# Designing a minibinder for a Saprospira grandis conserved repeat domain protein

The target is a conserved repeat domain protein from Saprospira grandis, possibly a single domain of it.

Target sequence: MQDSSIVVKMEKPRNAAAPTAFTPNNDGNNDRFFIQGDEKVEQVLVFRVYDRWGELVYEGVDLDPNDPQQGWDGSFKGKPMNSGVYAWYAEVLYIDGETAVIKGAVNLLR

Starting binder sequence: MEKQDEELFEEIEELGEEIEKKPSSEELYHKMAFLEIIYDIAVENDNKEMMEMAKSYIKIIKKKLKQ

Here is the predicted structure of the unmutated complex.
Amino acid sequence: MQDSSIVVKMEKPRNAAAPTAFTPNNDGNNDRFFIQGDEKVEQVLVFRVYDRWGELVYEGVDLDPNDPQQGWDGSFKGKPMNSGVYAWYAEVLYIDGETAVIKGAVNLLR
Amino acid sequence: MEKQDEELFEEIEELGEEIEKKPSSEELYHKMAFLEIIYDIAVENDNKEMMEMAKSYIKIIKKKLKQ
Repeated sequence: MQDSSIVVKMEKPRNAAAPTAFTPNNDGNNDRFFIQGDEKVEQVLVFRVYDRWGELVYEGVDLDPNDPQQGWDGSFKGKPMNSGVYAWYAEVLYIDGETAVIKGAVNLLR
Repeated sequence: MEKQDEELFEEIEELGEEIEKKPSSEELYHKMAFLEIIYDIAVENDNKEMMEMAKSYIKIIKKKLKQ
């Protein structure tokens, strides 16, 4: 009797996720916000970040997962964005050819 | 956490005013995508007021996109 409470996604252990916070302060740690994934994640087809007014402040297409250089540095139009909560959306491609949409929020902390 | 949610929720009222200003279709699609994310956050926080507000704005946007 296993816990069935976690079974929902276990038949395809394809984890793609993003952190809940990052600190784009140029100290070399958590300076970029990017999609992370295990070996089943082949590509991030689209990755978008929105500010609190629903305006698009970052977009990437055909990105590699786990690559901070292919992530958001917390700036828009050359200006650092304010600390606060931002919404994000991504579509990921798995190695079996299936795709999924994942989405959430992230705290930009300065 | 509650402070971050409060900040986000205060700004969502301003979003309602932006929707009334007749944004372009592209802008409306982005705002709708944003609101769908807000809805999911509200569900995680069991914030029924925000769930209903996000649903209401999405419905308004869908109506505007149909003309």

Every structure and binding outcome here comes from computation rather than experiment.

## Trial 1

Consider arginine in place of the binder's Gln4 and serine in place of His30. Does predicted binding rise, fall or hold?

Prediction: It rises. The starting binder has no reliable placement, but this one docks. Arg4, in a loop, lies against target Thr20, Val85, Ala105 and Val106 and hydrogen-bonds to the Ala105 backbone. Ser30, in helix 2, hydrogen-bonds to the backbone of target Gly54 and Leu56. Either change could be responsible, and both enter the parent sequence, the best design so far.

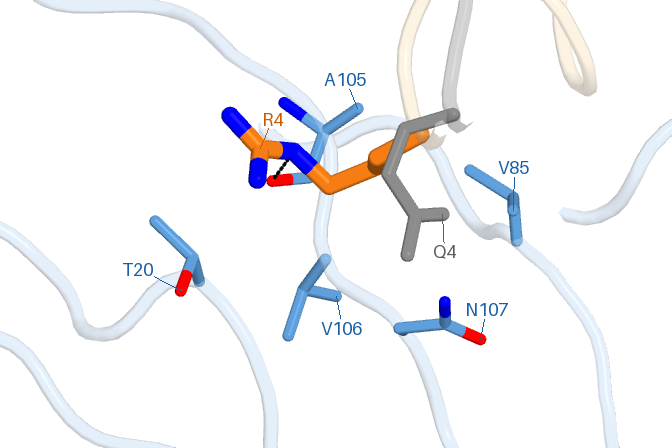
Arginine replacing Gln4 near target Thr20, Val85, Ala105, Val106 and Asn107, with the old side chain gray, the new one orange and target residues blue. These views use one predicted model apiece and draw its polar contacts as dashes; some don't hold up in repeat predictions, and the text doesn't count them.

## Trial 2

What is the modelled outcome of valine in place of the binder's Glu18?

Prediction: Greatly impaired binding. Glu18, in helix 1, rests against target Trp53, and with valine the binder no longer docks convincingly. A short, branched side chain may lack the reach, and it also suits helices less well. Glu18 stays.

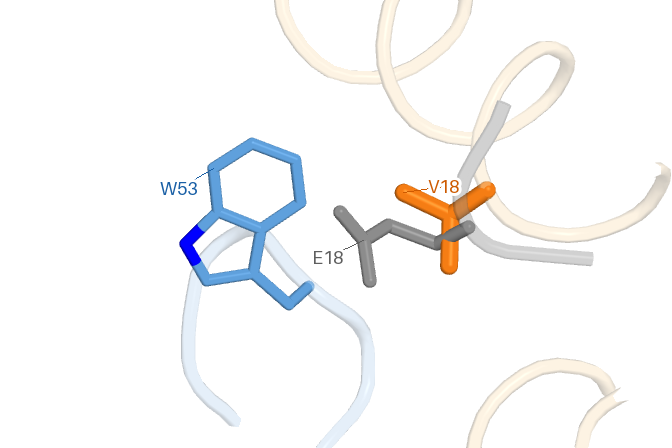
Valine replacing Glu18, with target Trp53.

## Trial 3

Are tyrosine in place of the binder's Lys31 and aspartate in place of Glu36 expected to strengthen binding?

Prediction: No, they weaken it sharply. In helix 2 of the parent, Lys31 hydrogen-bonds to the backbone of target Trp53 and touches Gly54, while Glu36 only grazes target Lys103. The variant's placement is uncertain. Losing the lysine's bond is a plausible cause, though the changes are not separated. Neither is kept.

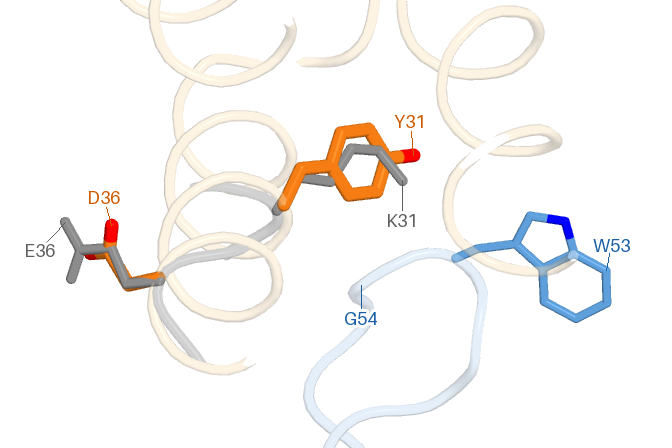
Tyrosine replacing Lys31 and aspartate replacing Glu36, overlaid on the parent's pose with target Trp53 and Gly54.

## Trial 4

Consider tyrosine in place of the binder's Phe34. Does it raise, lower or preserve predicted binding?

Prediction: It raises it. Both rings sit in helix 2 against target Tyr50, Arg52, Gly54 and Ala87. The added hydroxyl may suit this partly polar patch, but the unchanged contacts do not explain the gain. Tyr34 joins the parent sequence.

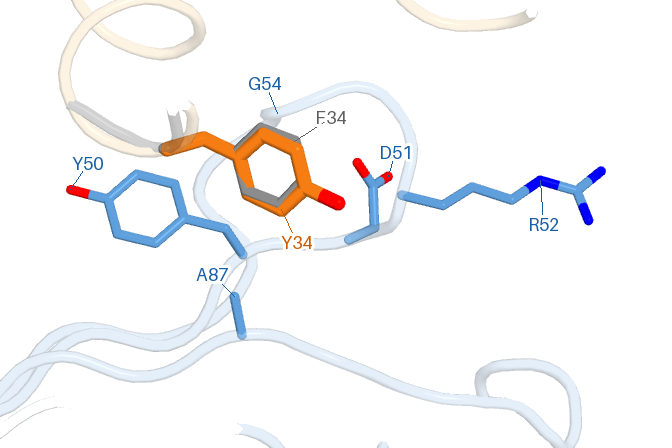
Tyrosine replacing Phe34, with target Tyr50, Asp51, Arg52, Gly54 and Ala87.

## Trial 5

How does modelled binding respond to leucine in place of the binder's Glu18 and methionine in place of Ile41?

Prediction: It is severely impaired. Glu18 meets target Trp53 and Ile41, in helix 2, meets target Gly104, but the variant finds no dependable position. Leucine is comfortable in helices, so lost polarity could be a problem it shares with valine at 18. Methionine may equally be at fault. Both changes are dropped.

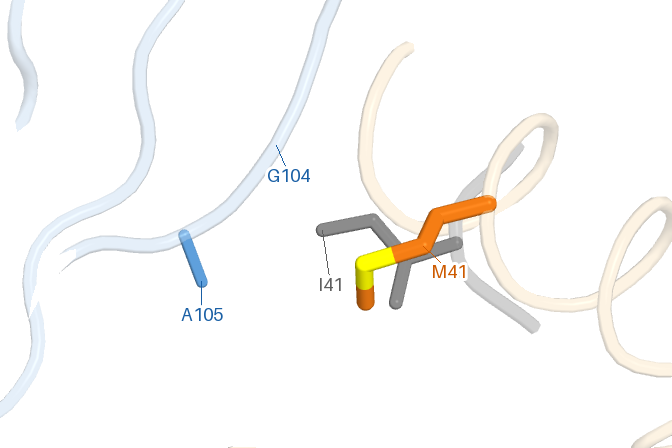
Methionine replacing Ile41, overlaid on the parent's pose with target Gly104 and Ala105.

## Trial 6

Is alanine in place of the binder's Glu11 predicted to engage the target more strongly?

Prediction: No, less strongly. This helix 1 position still touches target Arg52, and binder Tyr34 gains a hydrogen bond to that residue's backbone. However, binder Arg4 loses its bond to target Ala105 and its contact with Val106. Removing a negative charge beside an arginine probably also hurts. The parent keeps Glu11.

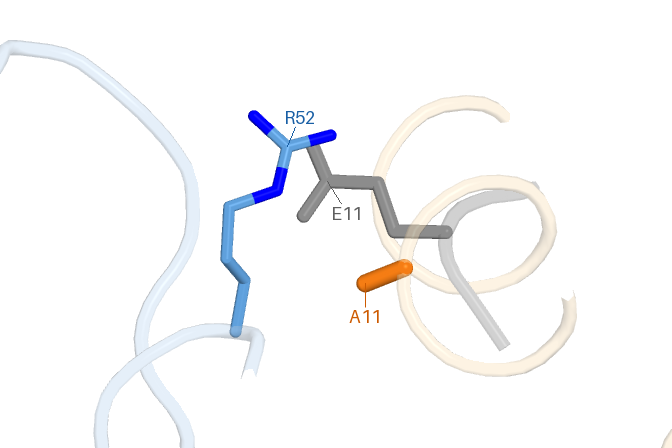
Alanine replacing Glu11, with target Arg52.

## Trial 7

Consider tyrosine in place of the binder's Ile41. Does expected binding go up, go down or stay level?

Prediction: It goes far down. Ile41 lies against target Gly104, and tyrosine leaves the binder without a credible docking. Glycine has no side chain, so the helix presumably comes close to the target strand here, leaving little room for a ring. Ile41 remains.

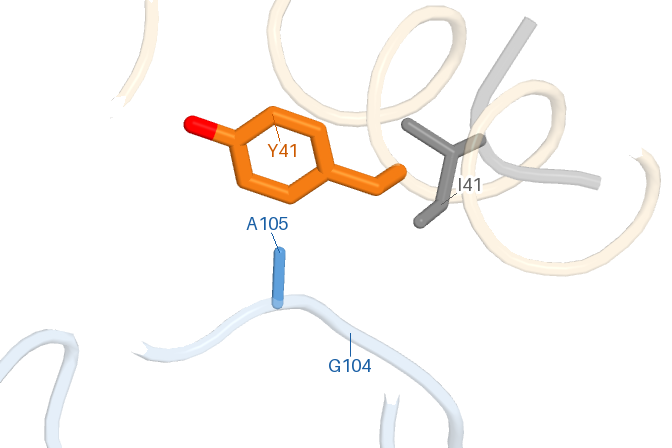
Tyrosine replacing Ile41, with target Gly104 and Ala105.

## Trial 8

What binding outcome is computed for valine in place of the binder's Leu8?

Prediction: Strongly impaired binding. Leu8, in helix 1, makes a hydrophobic contact with target Val85, whereas valine holds no lasting contact with the target. Binder Arg4 also slips off target Thr20, Val85 and Val106. Leucine's extra length seems necessary to seat this end of the binder, and it stays.

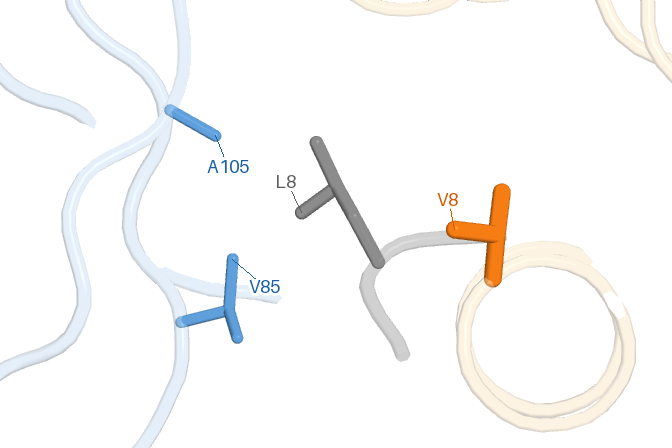
Valine replacing Leu8, with target Val85 and Ala105.

## Trial 9

Will aspartate in place of the binder's Glu11 tighten predicted binding?

Prediction: Yes, it tightens it. Glutamate only rests against target Arg52, while aspartate keeps that contact and adds a salt bridge. The shorter side chain apparently positions the same charge better, which fits the setback with uncharged alanine. Asp11 is carried forward.

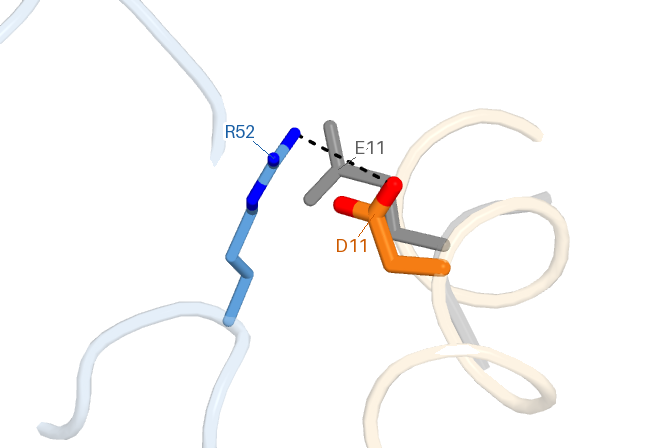
Aspartate replacing Glu11, with target Arg52.

## Trial 10

Consider asparagine in place of the binder's Leu15. Does it raise, lower or preserve modelled binding?

Prediction: It lowers it drastically. Leu15, in helix 1, leans on target Trp53, and with asparagine no trustworthy complex emerges. A small polar amide is likely a poor substitute for leucine against a broad aromatic surface. Leu15 is retained.

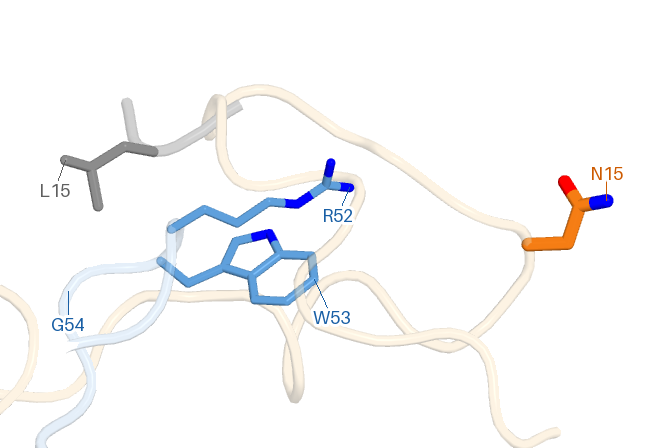
Asparagine replacing Leu15, overlaid on the parent's pose with target Arg52, Trp53 and Gly54.

## Trial 11

What is the expected outcome of valine in place of the binder's Ile12 and aspartate in place of Glu14?

Prediction: Improved binding. Both sit in helix 1, where neither residue at 12 makes regular contact with the target. Asp14 preserves glutamate's salt bridge to target Arg52 and also touches Trp53. Binder Ile41 picks up target Ala105, while binder Arg4 stops resting on target Thr20, Ala105 and Val106. The Trp53 contact may help, but the credit belongs to the pair, and both enter the parent sequence.

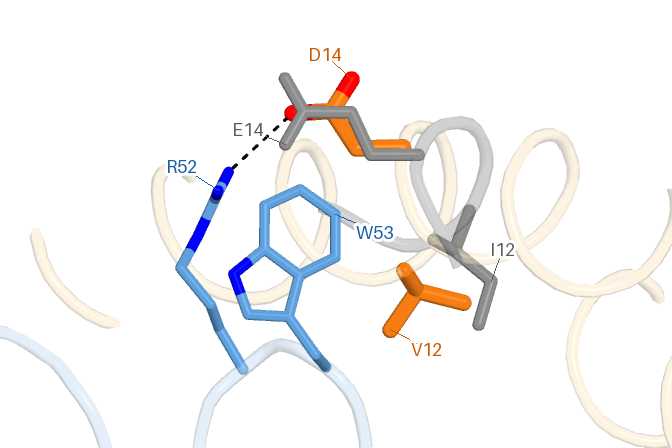
Aspartate replacing Glu14 and valine replacing Ile12, with target Arg52 and Trp53.

## Trial 12

Will serine in place of the binder's Met1, threonine in place of Glu7 and aspartate in place of Asn47 give stronger computed binding?

Prediction: Yes, stronger. Loop positions 1 and 47 have no persistent target contact before or after. Thr7, in helix 1, touches target Val85 as glutamate did, while binder Arg4 leaves Val85. Uncharged threonine may be a better neighbor for valine, but the contacts do not show which change helps. All three are kept.

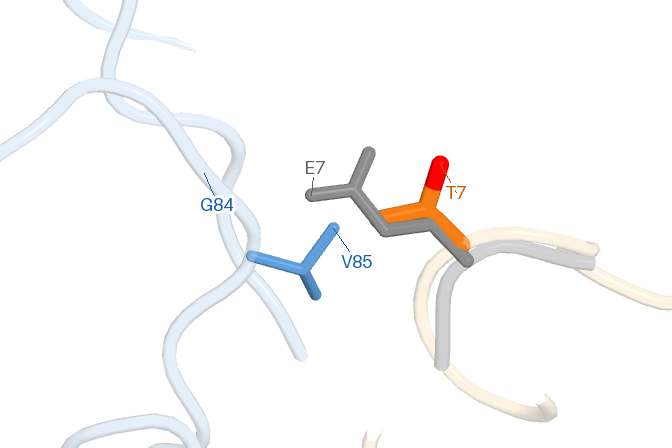
Threonine replacing Glu7, with target Gly84 and Val85.

## Trial 13

Consider valine in place of the binder's Asp11 and asparagine in place of Leu15. Does predicted binding rise, fall or hold?

Prediction: It falls steeply. The changes remove the side chains that pair with target Arg52 and cover Trp53, and the binder has no clear placement. Asn15 was already enough to disrupt docking, so this says little about valine at 11. The parent is unchanged.

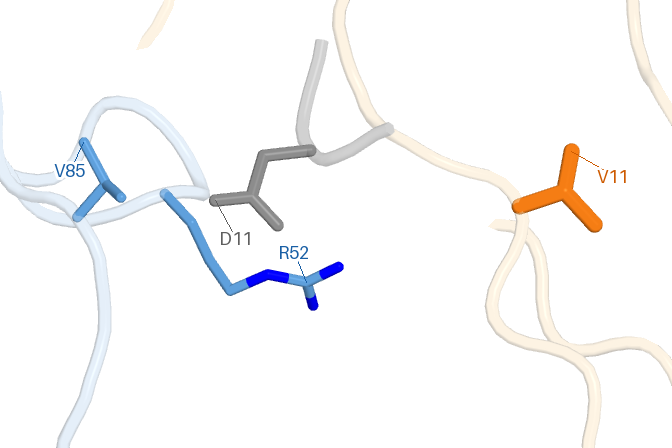
Valine replacing Asp11, overlaid on the parent's pose with target Arg52 and Val85.

## Trial 14

What does modelling give for valine in place of the binder's Ile41 and alanine in place of Val43?

Prediction: Much poorer binding. The smaller Val41 keeps target Gly104 but loses Ala105. Position 43, also in helix 2, has no stable target contact either way, so any effect there is probably indirect, perhaps through the binder's fold. Neither change is adopted.

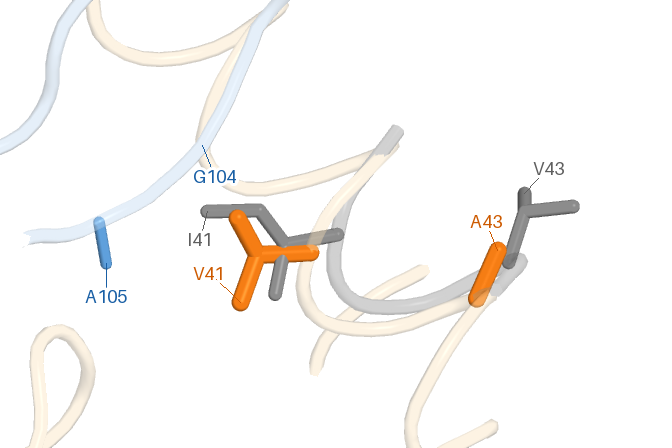
Valine replacing Ile41 and alanine replacing Val43, with target Gly104 and Ala105.

## Trial 15

Are lysine in place of the binder's Glu20 and valine in place of Ile41 expected to engage the target more strongly?

Prediction: No, about as strongly. Position 20, in helix 1, holds no consistent target contact with either charge. Val41 again loses target Ala105, and binder Ser30 loses its bond to target Leu56. Valine can thus be tolerated at 41, which casts suspicion on Ala43 in the previous trial, unless Lys20 compensates here. The parent sequence stands.

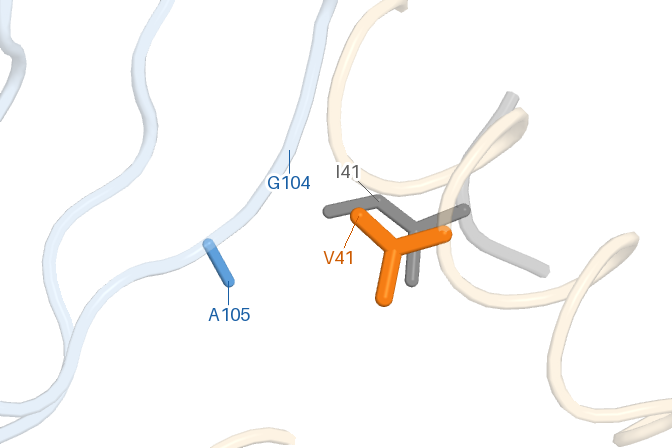
Valine replacing Ile41, with target Gly104 and Ala105.

## Trial 16

Consider glutamate in place of the binder's Asp5. Does it raise, lower or preserve computed binding?

Prediction: It lowers it greatly. Asp5, in a loop, only brushes target Val85 and Asn107, and glutamate keeps hold of neither. Binder Thr7, Asp40 and Ile41 also stop resting on target Val85, Lys103 and Ala105, respectively. Aspartate may help organize the start of helix 1, as its own faint contacts hardly explain such a loss. Asp5 stays.

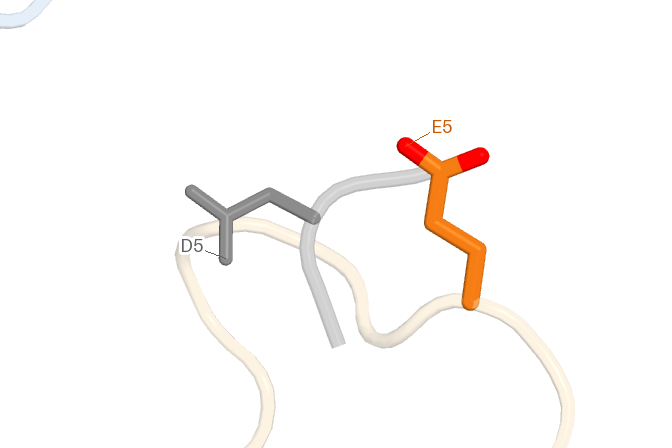
Glutamate replacing Asp5, with the parent overlaid on the new pose and no target residue close enough to draw.

## What this target wants from a binder

The best design comes from trial 12. It has a confidently modelled interface and is predicted to bind far better than the start.

Final binder sequence: SEKRDETLFEDVEDLGEEIEKKPSSEELYSKMAYLEIIYDIAVENDDKEMMEMAKSYIKIIKKKLKQ

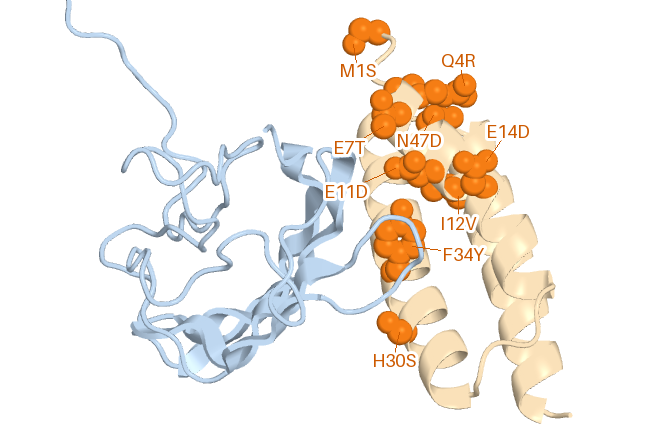
The final complex, with the target pale blue, the binder pale orange and side chains that differ from the start as orange spheres.

Along helix 1, the predictions favor short acids at binder positions 11 and 14 to pair with target Arg52. They also favor leucine at 15 and glutamate at 18 against target Trp53, and leucine at 8, alongside Thr7, against target Val85.

In helix 2, the favored design uses Ser30 and Lys31 to hydrogen-bond to the backbone of the target's Trp53 to Leu56 loop. Tyrosine is preferred to phenylalanine at 34, and modestly sized aliphatic residues suit 41, over target Gly104 and Ala105. Three other binder residues contribute but were never varied: Ala33 meets target Tyr50, Ile37 spans target Tyr50, Ala87, Trp88, Tyr89 and Lys103, and Asp40 forms a salt bridge with Lys103.

The predictions argue against shortening the binder's Leu8, putting a polar amide at 15, removing the acid at 11 or 18, adding an aromatic ring at 41 or lengthening Asp5.